The target is a bacterial single-stranded DNA-binding protein, which coats exposed DNA strands during replication and repair. The site spans a face of its beta strands, neighbouring loops and its acidic, tryptophan-bearing tail.

Target sequence: MLNRCIFMGRLAADPELRKTGSGTSCCSFRLAVDRDYKGQDGQRATDWLNFVAWRGTAEFIARNFRRGQPMVVETKAQSRTYERDGQNHTVVEFVVDNAYFAGGKQTEQPADGGYERGEYGDAADEWRPPWEV

The starting design is a 66-residue minibinder, with two helices joined by a loop: DEARRARIRGQIEWTEDRIDLNFAIMSRAEKAMAGPERNEAARTSVKAFLNLVLLFPILDRLEELQ

The two are predicted to dock like this:
Amino acid sequence: MLNRCIFMGRLAADPELRKTGSGTSCCSFRLAVDRDYKGQDGQRATDWLNFVAWRGTAEFIARNFRRGQPMVVETKAQSRTYERDGQNHTVVEFVVDNAYFAGGKQTEQPADGGYERGEYGDAADEWRPPWEV
Amino acid sequence: DEARRARIRGQIEWTEDRIDLNFAIMSRAEKAMAGPERNEAARTSVKAFLNLVLLFPILDRLEELQ
């Protein structure tokens, strides 16, 4: 079946590159994609979408793209539904087939509001199984 | 044997605990994207998402071995 999703957006953070136990490169990143129309406040709404790339594409993206930089990606959409103890989560990921430069880096605007620094970042670092995978 | 099966069940539970944790991390980071800690929230969200990408195949493999 046809499954092609093409986006142009800017990176919300630096790409995160890792290797699996088998040595396969995997890279994730998030793009800010502005909508075609303005909302009630006169501003374009933004979709924050999650992307994953594998192998050579992962290494290319991690090496060449940084937070704030625009890019174009050709992708396939995949979803995963996960259920445990009556809780149900659905995650959609866009698997990158090709990535292209789309111009210079954008400076991010300041934001307000707050949360406590570092609280959940440390927990994200403790993902790796203690057994061999 | 039974010892092997018990080990695999423990590995599944650990993996599911980590998946639950990273969904929670992503949810909290998503809310923080509107605040002054947006850069750190975005970075944490990318990490948590990658953790999920890597944990789901591990869970799938463990369930095949069960």

All structures and binding effects described here are computed, and however believable, none has been measured. Every mutation is in the binder, and each mutant is compared with the incumbent, the best design so far.

What happens with Trp14→Glu and Glu16→Gln? In the first helix, Trp14 lies against the target's tail from Arg128 to Trp131, while Glu16 contacts target Tyr82 and forms a salt bridge with Arg84. The mutant ranks far worse, with no reliable predicted pose. Glutamate probably cannot replace a broad ring against prolines and tryptophan, though the lost salt bridge could also matter.

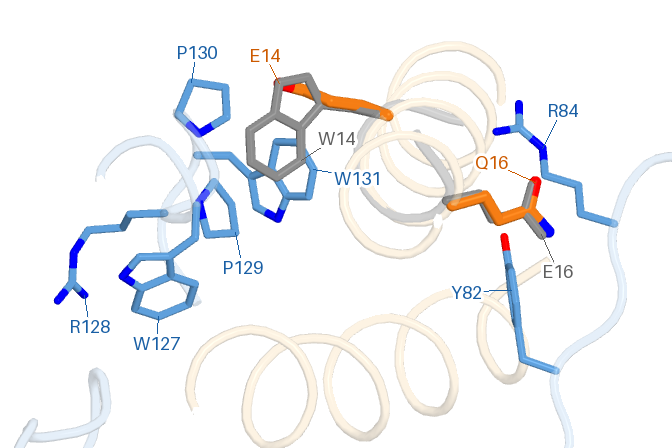
Trp14→Glu and Glu16→Gln near target Tyr82, Arg84 and Trp127 to Trp131, with old side chains gray, new ones orange and target residues blue. These views use one predicted model apiece and draw its polar contacts as dashes; the text counts only contacts that most of the models share.

How do Phe23→Thr and Pro36→Leu fare? Phe23, in the first helix, rests on the target's Tyr82, His89 and Val91; Pro36, in the loop, has no lasting contact. This pair ranks far worse and cannot be placed with confidence. Threonine may leave that patch uncovered, and losing proline may loosen the turn.

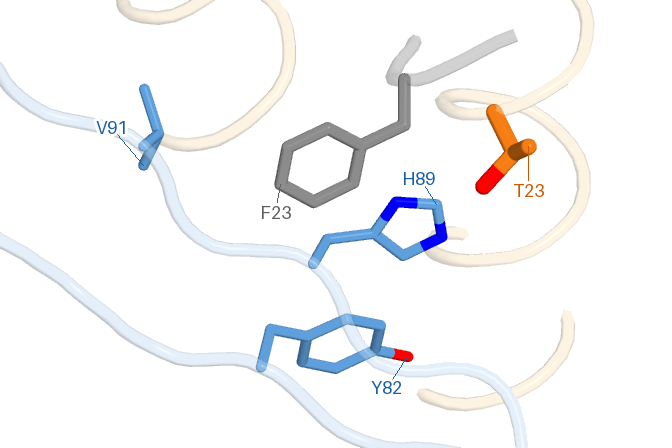
Phe23→Thr beside target Tyr82, His89 and Val91.

What about Arg28→Tyr with Ala41→Ile? Arg28 pairs with target Glu119 and leans on Tyr120, which Ala41, in the second helix, only grazes. The result ranks far worse, its pose uncertain. Tyrosine gives up a charge suited to the acidic tail, and isoleucine may be too bulky.

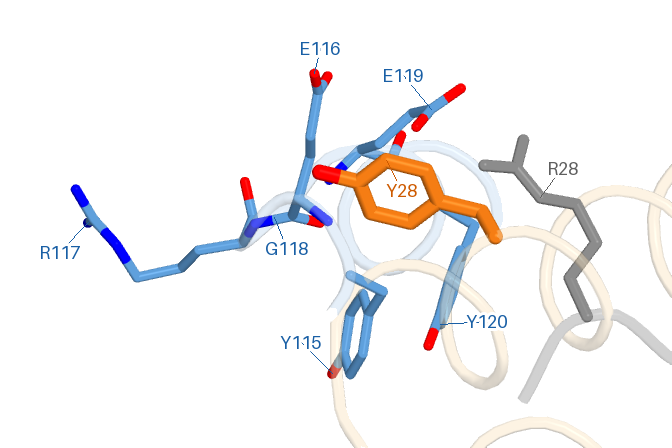
Arg28→Tyr beside target Tyr115 to Tyr120.

Where do Gln11→Arg and Glu30→Lys lead? Gln11 touches the target's Trp131, and Glu30 makes a salt bridge with the target's Arg30. They rank far worse, and no dependable complex emerges. Lysine would face a like charge, making repulsion a plausible cause.

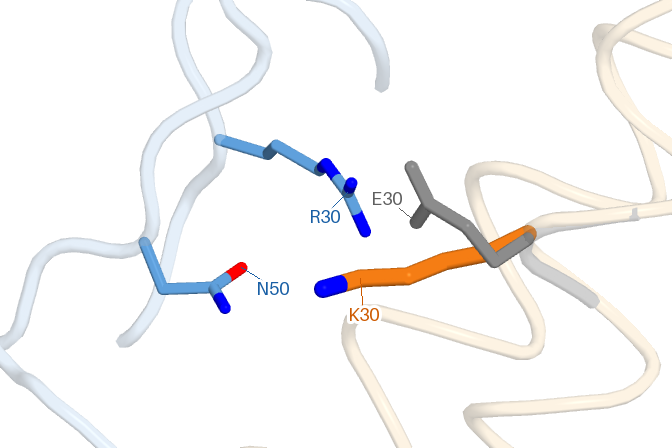
Glu30→Lys near target Arg30 and Asn50.

And Phe23→Tyr with Asp60→Leu? Phe23 covers the patch around target Val91, while Asp60, late in the second helix, pairs with target Arg80. The mutant ranks far worse, without a settled pose. Leucine cannot keep the salt bridge, and tyrosine's hydroxyl may fit poorly.

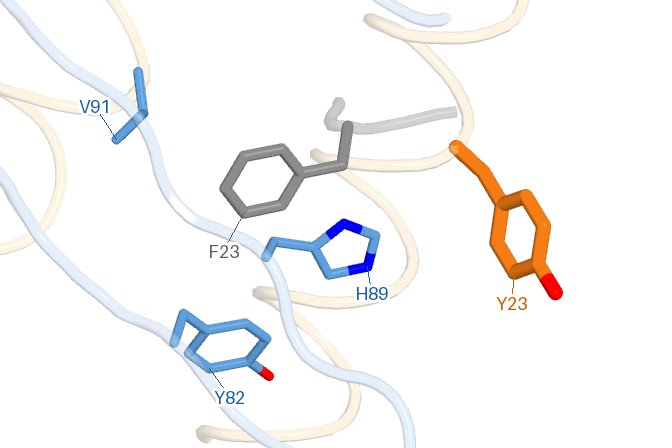
Phe23→Tyr against target Tyr82, His89 and Val91.

What comes of Glu37→Gln and Ala48→Phe? Glu37, in the loop, has no regular partner, and Ala48 just brushes target Ala124. Together they rank far worse, leaving the binder's position unclear. The old contacts explain little, but a phenyl ring may crowd the tail.

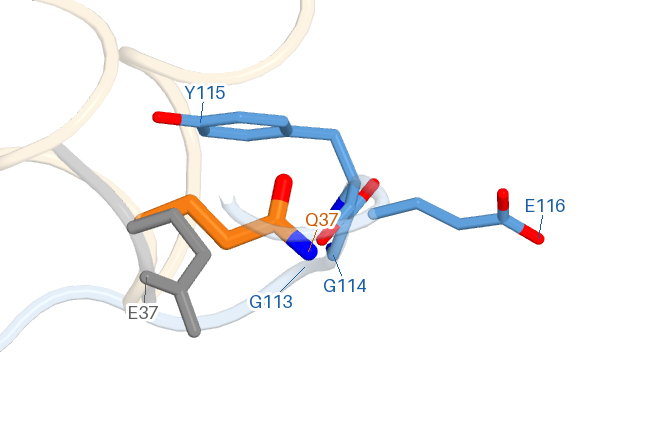
Glu37→Gln near target Gly113 to Glu116.

How does the design respond to Leu54→Phe and Phe56→His? In the second helix, Leu54 meets the target's Arg18, Cys26 and Trp127, and Phe56 lies on its Arg80 and Tyr82. It ranks far worse, with no trustworthy pose. Phenylalanine may overfill the space between strands and tail, while histidine offers less nonpolar surface.

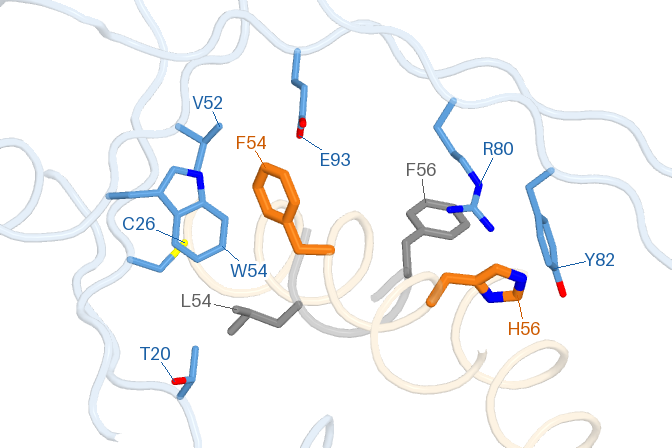
Leu54→Phe and Phe56→His among target Cys26, Trp54, Arg80 and Tyr82.

What do Glu30→Ser and Ala41→Val do? Glu30 pairs with target Arg30, and Ala41 skims target Tyr120. This mutant ranks far worse and finds no convincing placement. As with lysine, position 30 loses its negative charge, but position 41 also gains a branched side chain, so either could be responsible.

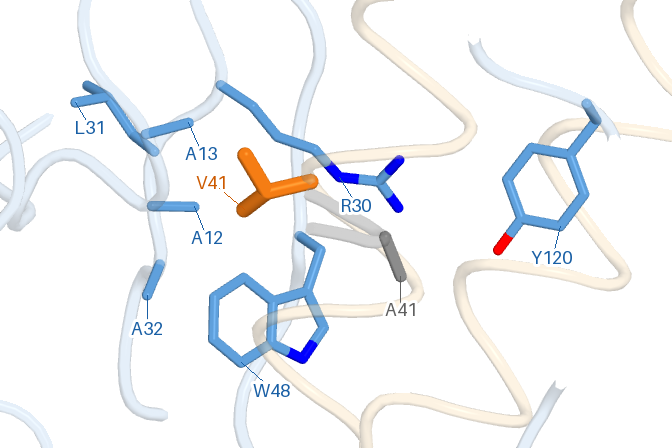
Ala41→Val near target Ala12, Arg30, Trp48 and Tyr120.

What of Pro36→Met with Phe49→Thr? Pro36 makes no consistent contact, whereas Phe49 spreads over the target's Ser28, Asn50, Phe51, Val91 and Glu93. The pair ranks far worse, and the pose is unresolved. Threonine probably covers too little of the strands, though the loop mutation may contribute.

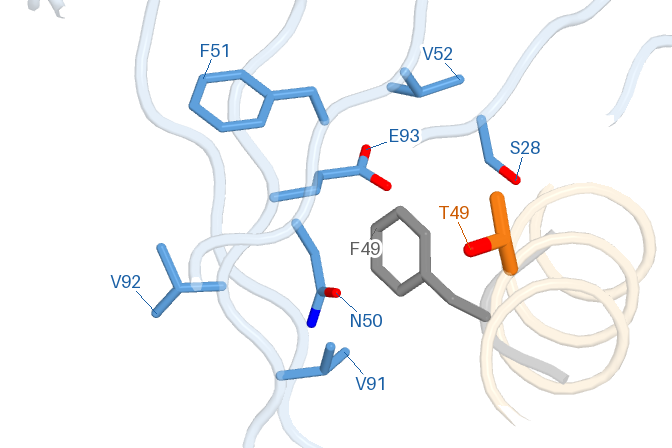
Phe49→Thr over target Ser28, Asn50, Phe51, Val91 and Glu93.

How do Gln11→Met and Glu16→Gln turn out? Gln11 sits against target Trp131, and Glu16 contacts target Tyr82 and pairs with Arg84. The mutant ranks better and becomes the incumbent. Met11 stays on Trp131, where its flexible, nonpolar chain may suit the ring. Gln16 still touches Tyr82 and trades the salt bridge for a hydrogen bond to Arg84. Elsewhere, binder Arg38 reaches target Trp48 and binder Ile58 leaves target Val133. Neither mutation can claim the gain alone, but since Gln16 is tolerated here, Trp14→Glu becomes the likelier cause of the first mutant's fall.

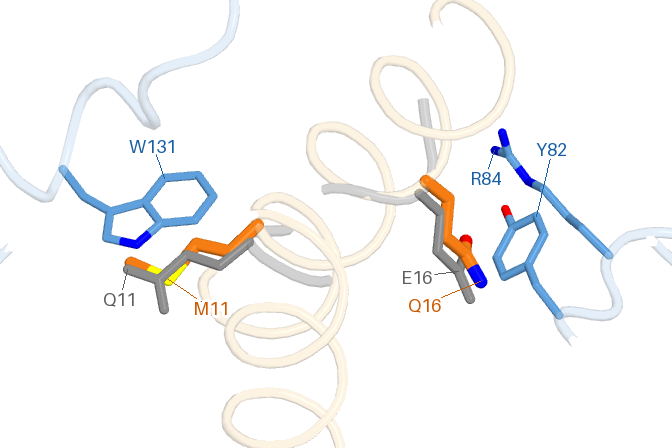
Glu16→Gln and Gln11→Met with target Tyr82, Arg84 and Trp131.

With those carried forward, what follows from Trp14→Thr and Val46→Ile? Trp14 lines the target's tail; Val46 nestles against the target's Glu16, Ser28 and Phe29, with a backbone hydrogen bond to Ser28. The design ranks far worse, with no credible pose. Again losing the large ring is suspect, although isoleucine's extra carbon could crowd the strands.

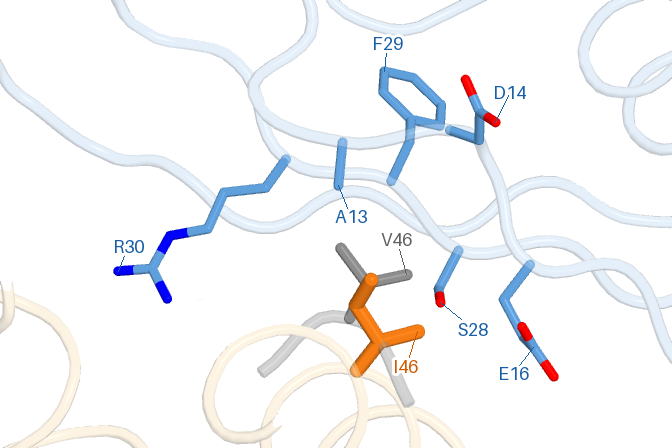
Val46→Ile beside target Glu16, Ser28, Phe29 and Arg30.

What is the effect of Phe23→Leu and Leu59→Ala? Both original residues touch target Tyr82, and Phe23 also reaches His89 and Val91. The mutant ranks far worse and cannot be positioned reliably. Shrinking both side chains probably strips too much cover from Tyr82.

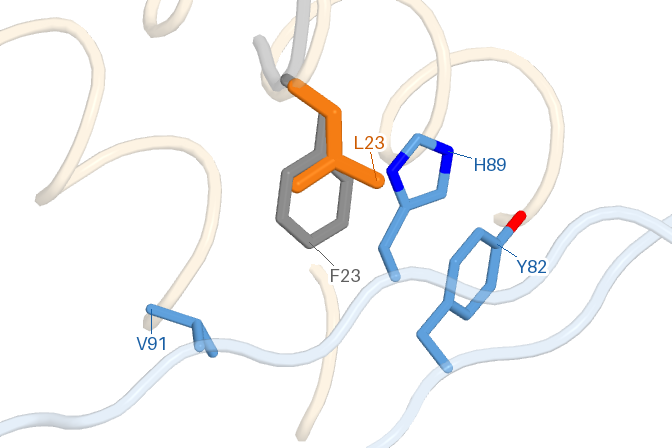
Phe23→Leu near target Tyr82, His89 and Val91.

Where do Leu21→Glu and Ala41→Gly leave things? Leu21, in the first helix, only grazes target Ala123, and Ala41 now has no persistent contact. This pair ranks better, giving a new incumbent. Glu21 has no steady partner, and Gly41 lightly touches target Tyr120. The tail's contacts shift: binder Trp14 gains target Trp127, and binder Arg28 pairs with target Asp122, while binder Arg18 loses its hydrogen bonds to the tail. Binder Glu30 also adds packing against target Arg30. Glycine may give the tail room and glutamate may suit an exposed spot, but the direct contacts do not explain the gain.

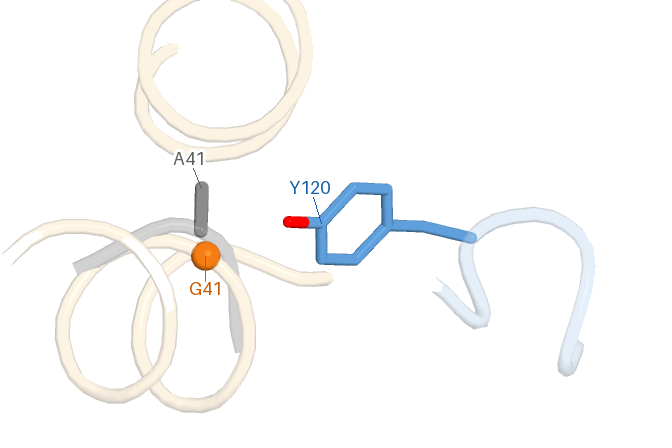
Ala41→Gly beside target Tyr120.

On that background, how do Met33→Tyr and Arg43→Trp perform? Met33, late in the first helix, rests on target Trp48, and Arg43 brushes target Ala13. They rank far worse. Trp43 settles against Ala13, but Tyr33 makes no lasting contact, and binder Arg28 loses its salt bridge to target Asp122. The new rings may disturb more than they add, despite fresh contacts from binder Phe49 and Ile58.

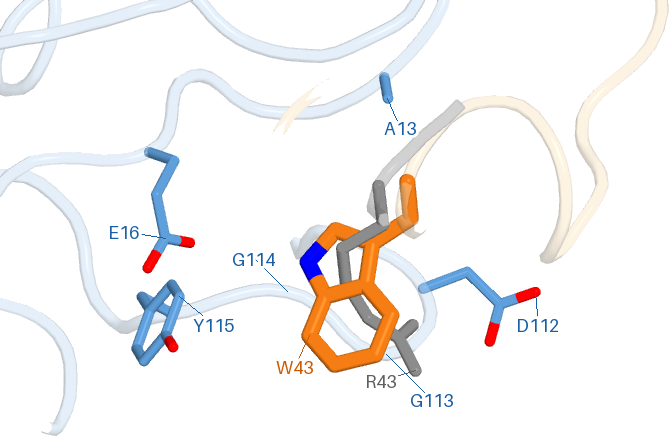
Arg43→Trp near target Ala13, Glu16 and Asp112 to Tyr115.

What happens with Glu13→Met and Ser45→Ile? Glu13 is in slight contact with target Arg84, and Ser45 hydrogen-bonds to target Arg30. The mutant ranks far worse, its placement in doubt. Isoleucine has no hydroxyl for that bond and may crowd the arginine, while methionine removes a negative charge near Arg84.

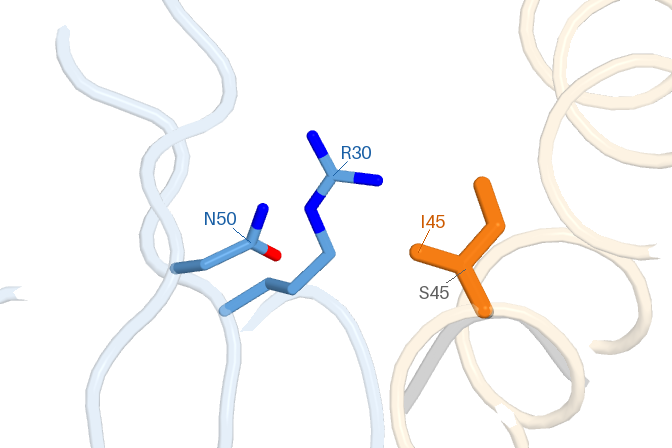
Ser45→Ile beside target Arg30 and Asn50.

What about Gln16→Glu and Gly41→Ala, which restore starting residues? Gln16 hydrogen-bonds to the target's Arg84 and Tyr82, and Gly41 skims its Tyr120. The reversal ranks worse. Glu16 regains the salt bridge but loses the backbone hydrogen bond to Tyr82. Ala41 presses on Tyr120, while binder Thr44 loses target Asp122. This suggests that at least one of Gln16 and Gly41 helps, and that restoring a salt bridge need not improve a design.

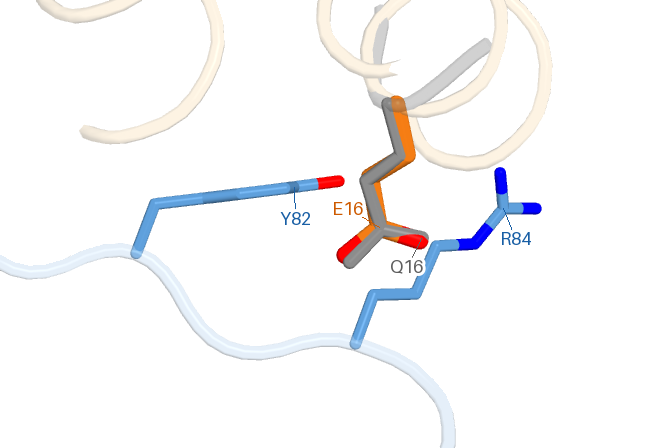
Gln16→Glu with target Tyr82 and Arg84.

How do Ile19→Asp and Asn22→Tyr fare? In the first helix, Ile19 lies against target Tyr82, and Asn22 just reaches target Ala124. The pair ranks far worse, with no clear pose. Aspartate puts a charge where a nonpolar chain met a ring, which is probably costly, and tyrosine may obstruct the tail.

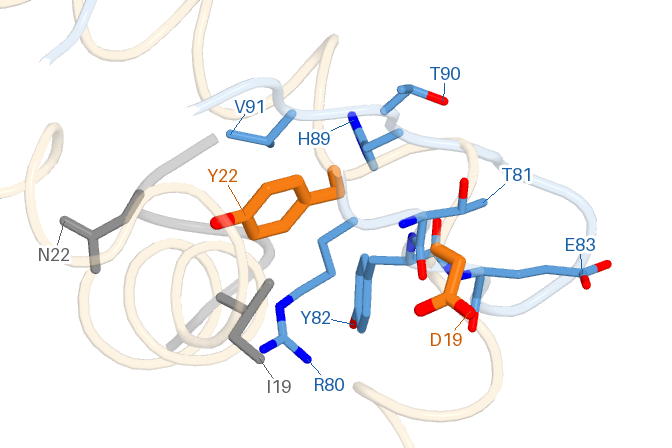
Ile19→Asp and Asn22→Tyr near target Arg80, Tyr82, His89 and Val91.

And Phe23→Val with Ala48→Phe? Phe23 contacts the target's Tyr82, His89 and Val91, while Ala48 sits at the edge of its Ala124. This mutant ranks far worse and yields no reliable complex. Valine may cover too little and phenylalanine may take too much room, but neither position is ever tested alone.

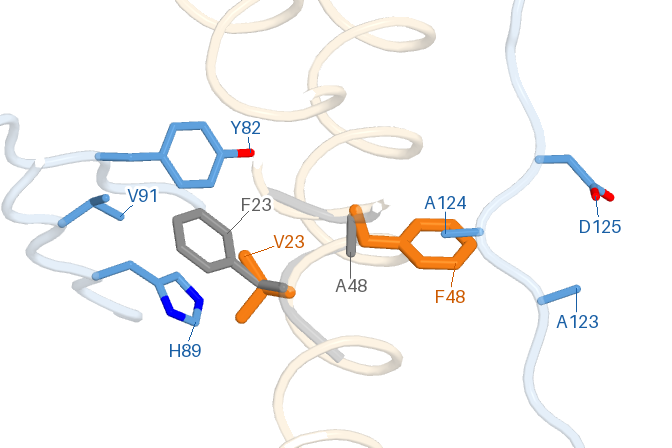
Phe23→Val and Ala48→Phe with target Tyr82, His89, Val91 and Ala123 to Asp125.

The best design overall carries Gln11→Met, Glu16→Gln, Leu21→Glu and Ala41→Gly. It ranks far better than the start, and its interface is predicted with confidence.

Its sequence is: DEARRARIRGMIEWTQDRIDENFAIMSRAEKAMAGPERNEGARTSVKAFLNLVLLFPILDRLEELQ

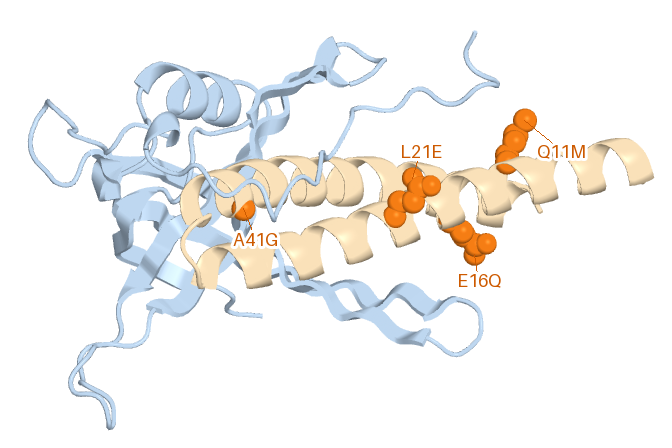
The final complex, with the target pale blue, the binder pale orange and side chains that differ from the start as orange spheres.

What does this target want from a binder? The predictions favor broad nonpolar cover of both strands and tail, though paired mutations leave each position's role an inference. On the strands, that means binder Phe23 and Phe49, with Ile19, Phe56 and Leu59 around target Tyr82, Val46 by target Ser28 and Met33 on target Trp48. Along the tail, it means binder Trp14, Met11 and Leu54 against the stretch from Trp127 to Trp131.

They also favor polar partners for the target's arginines: binder Glu30 and Ser45 for Arg30, Asp60 for Arg80, and a neutral Gln16 beside Asp17 and Asp20 for Arg84. Binder Arg28 supplies a positive charge for the acidic tail. Positions 41 and 48 appear best kept small, and position 21 accepts glutamate. The changes to avoid are shrinking the aromatic anchors, placing charges on nonpolar patches, removing the acids that face Arg30 and Arg80, and adding bulk where the tail passes close.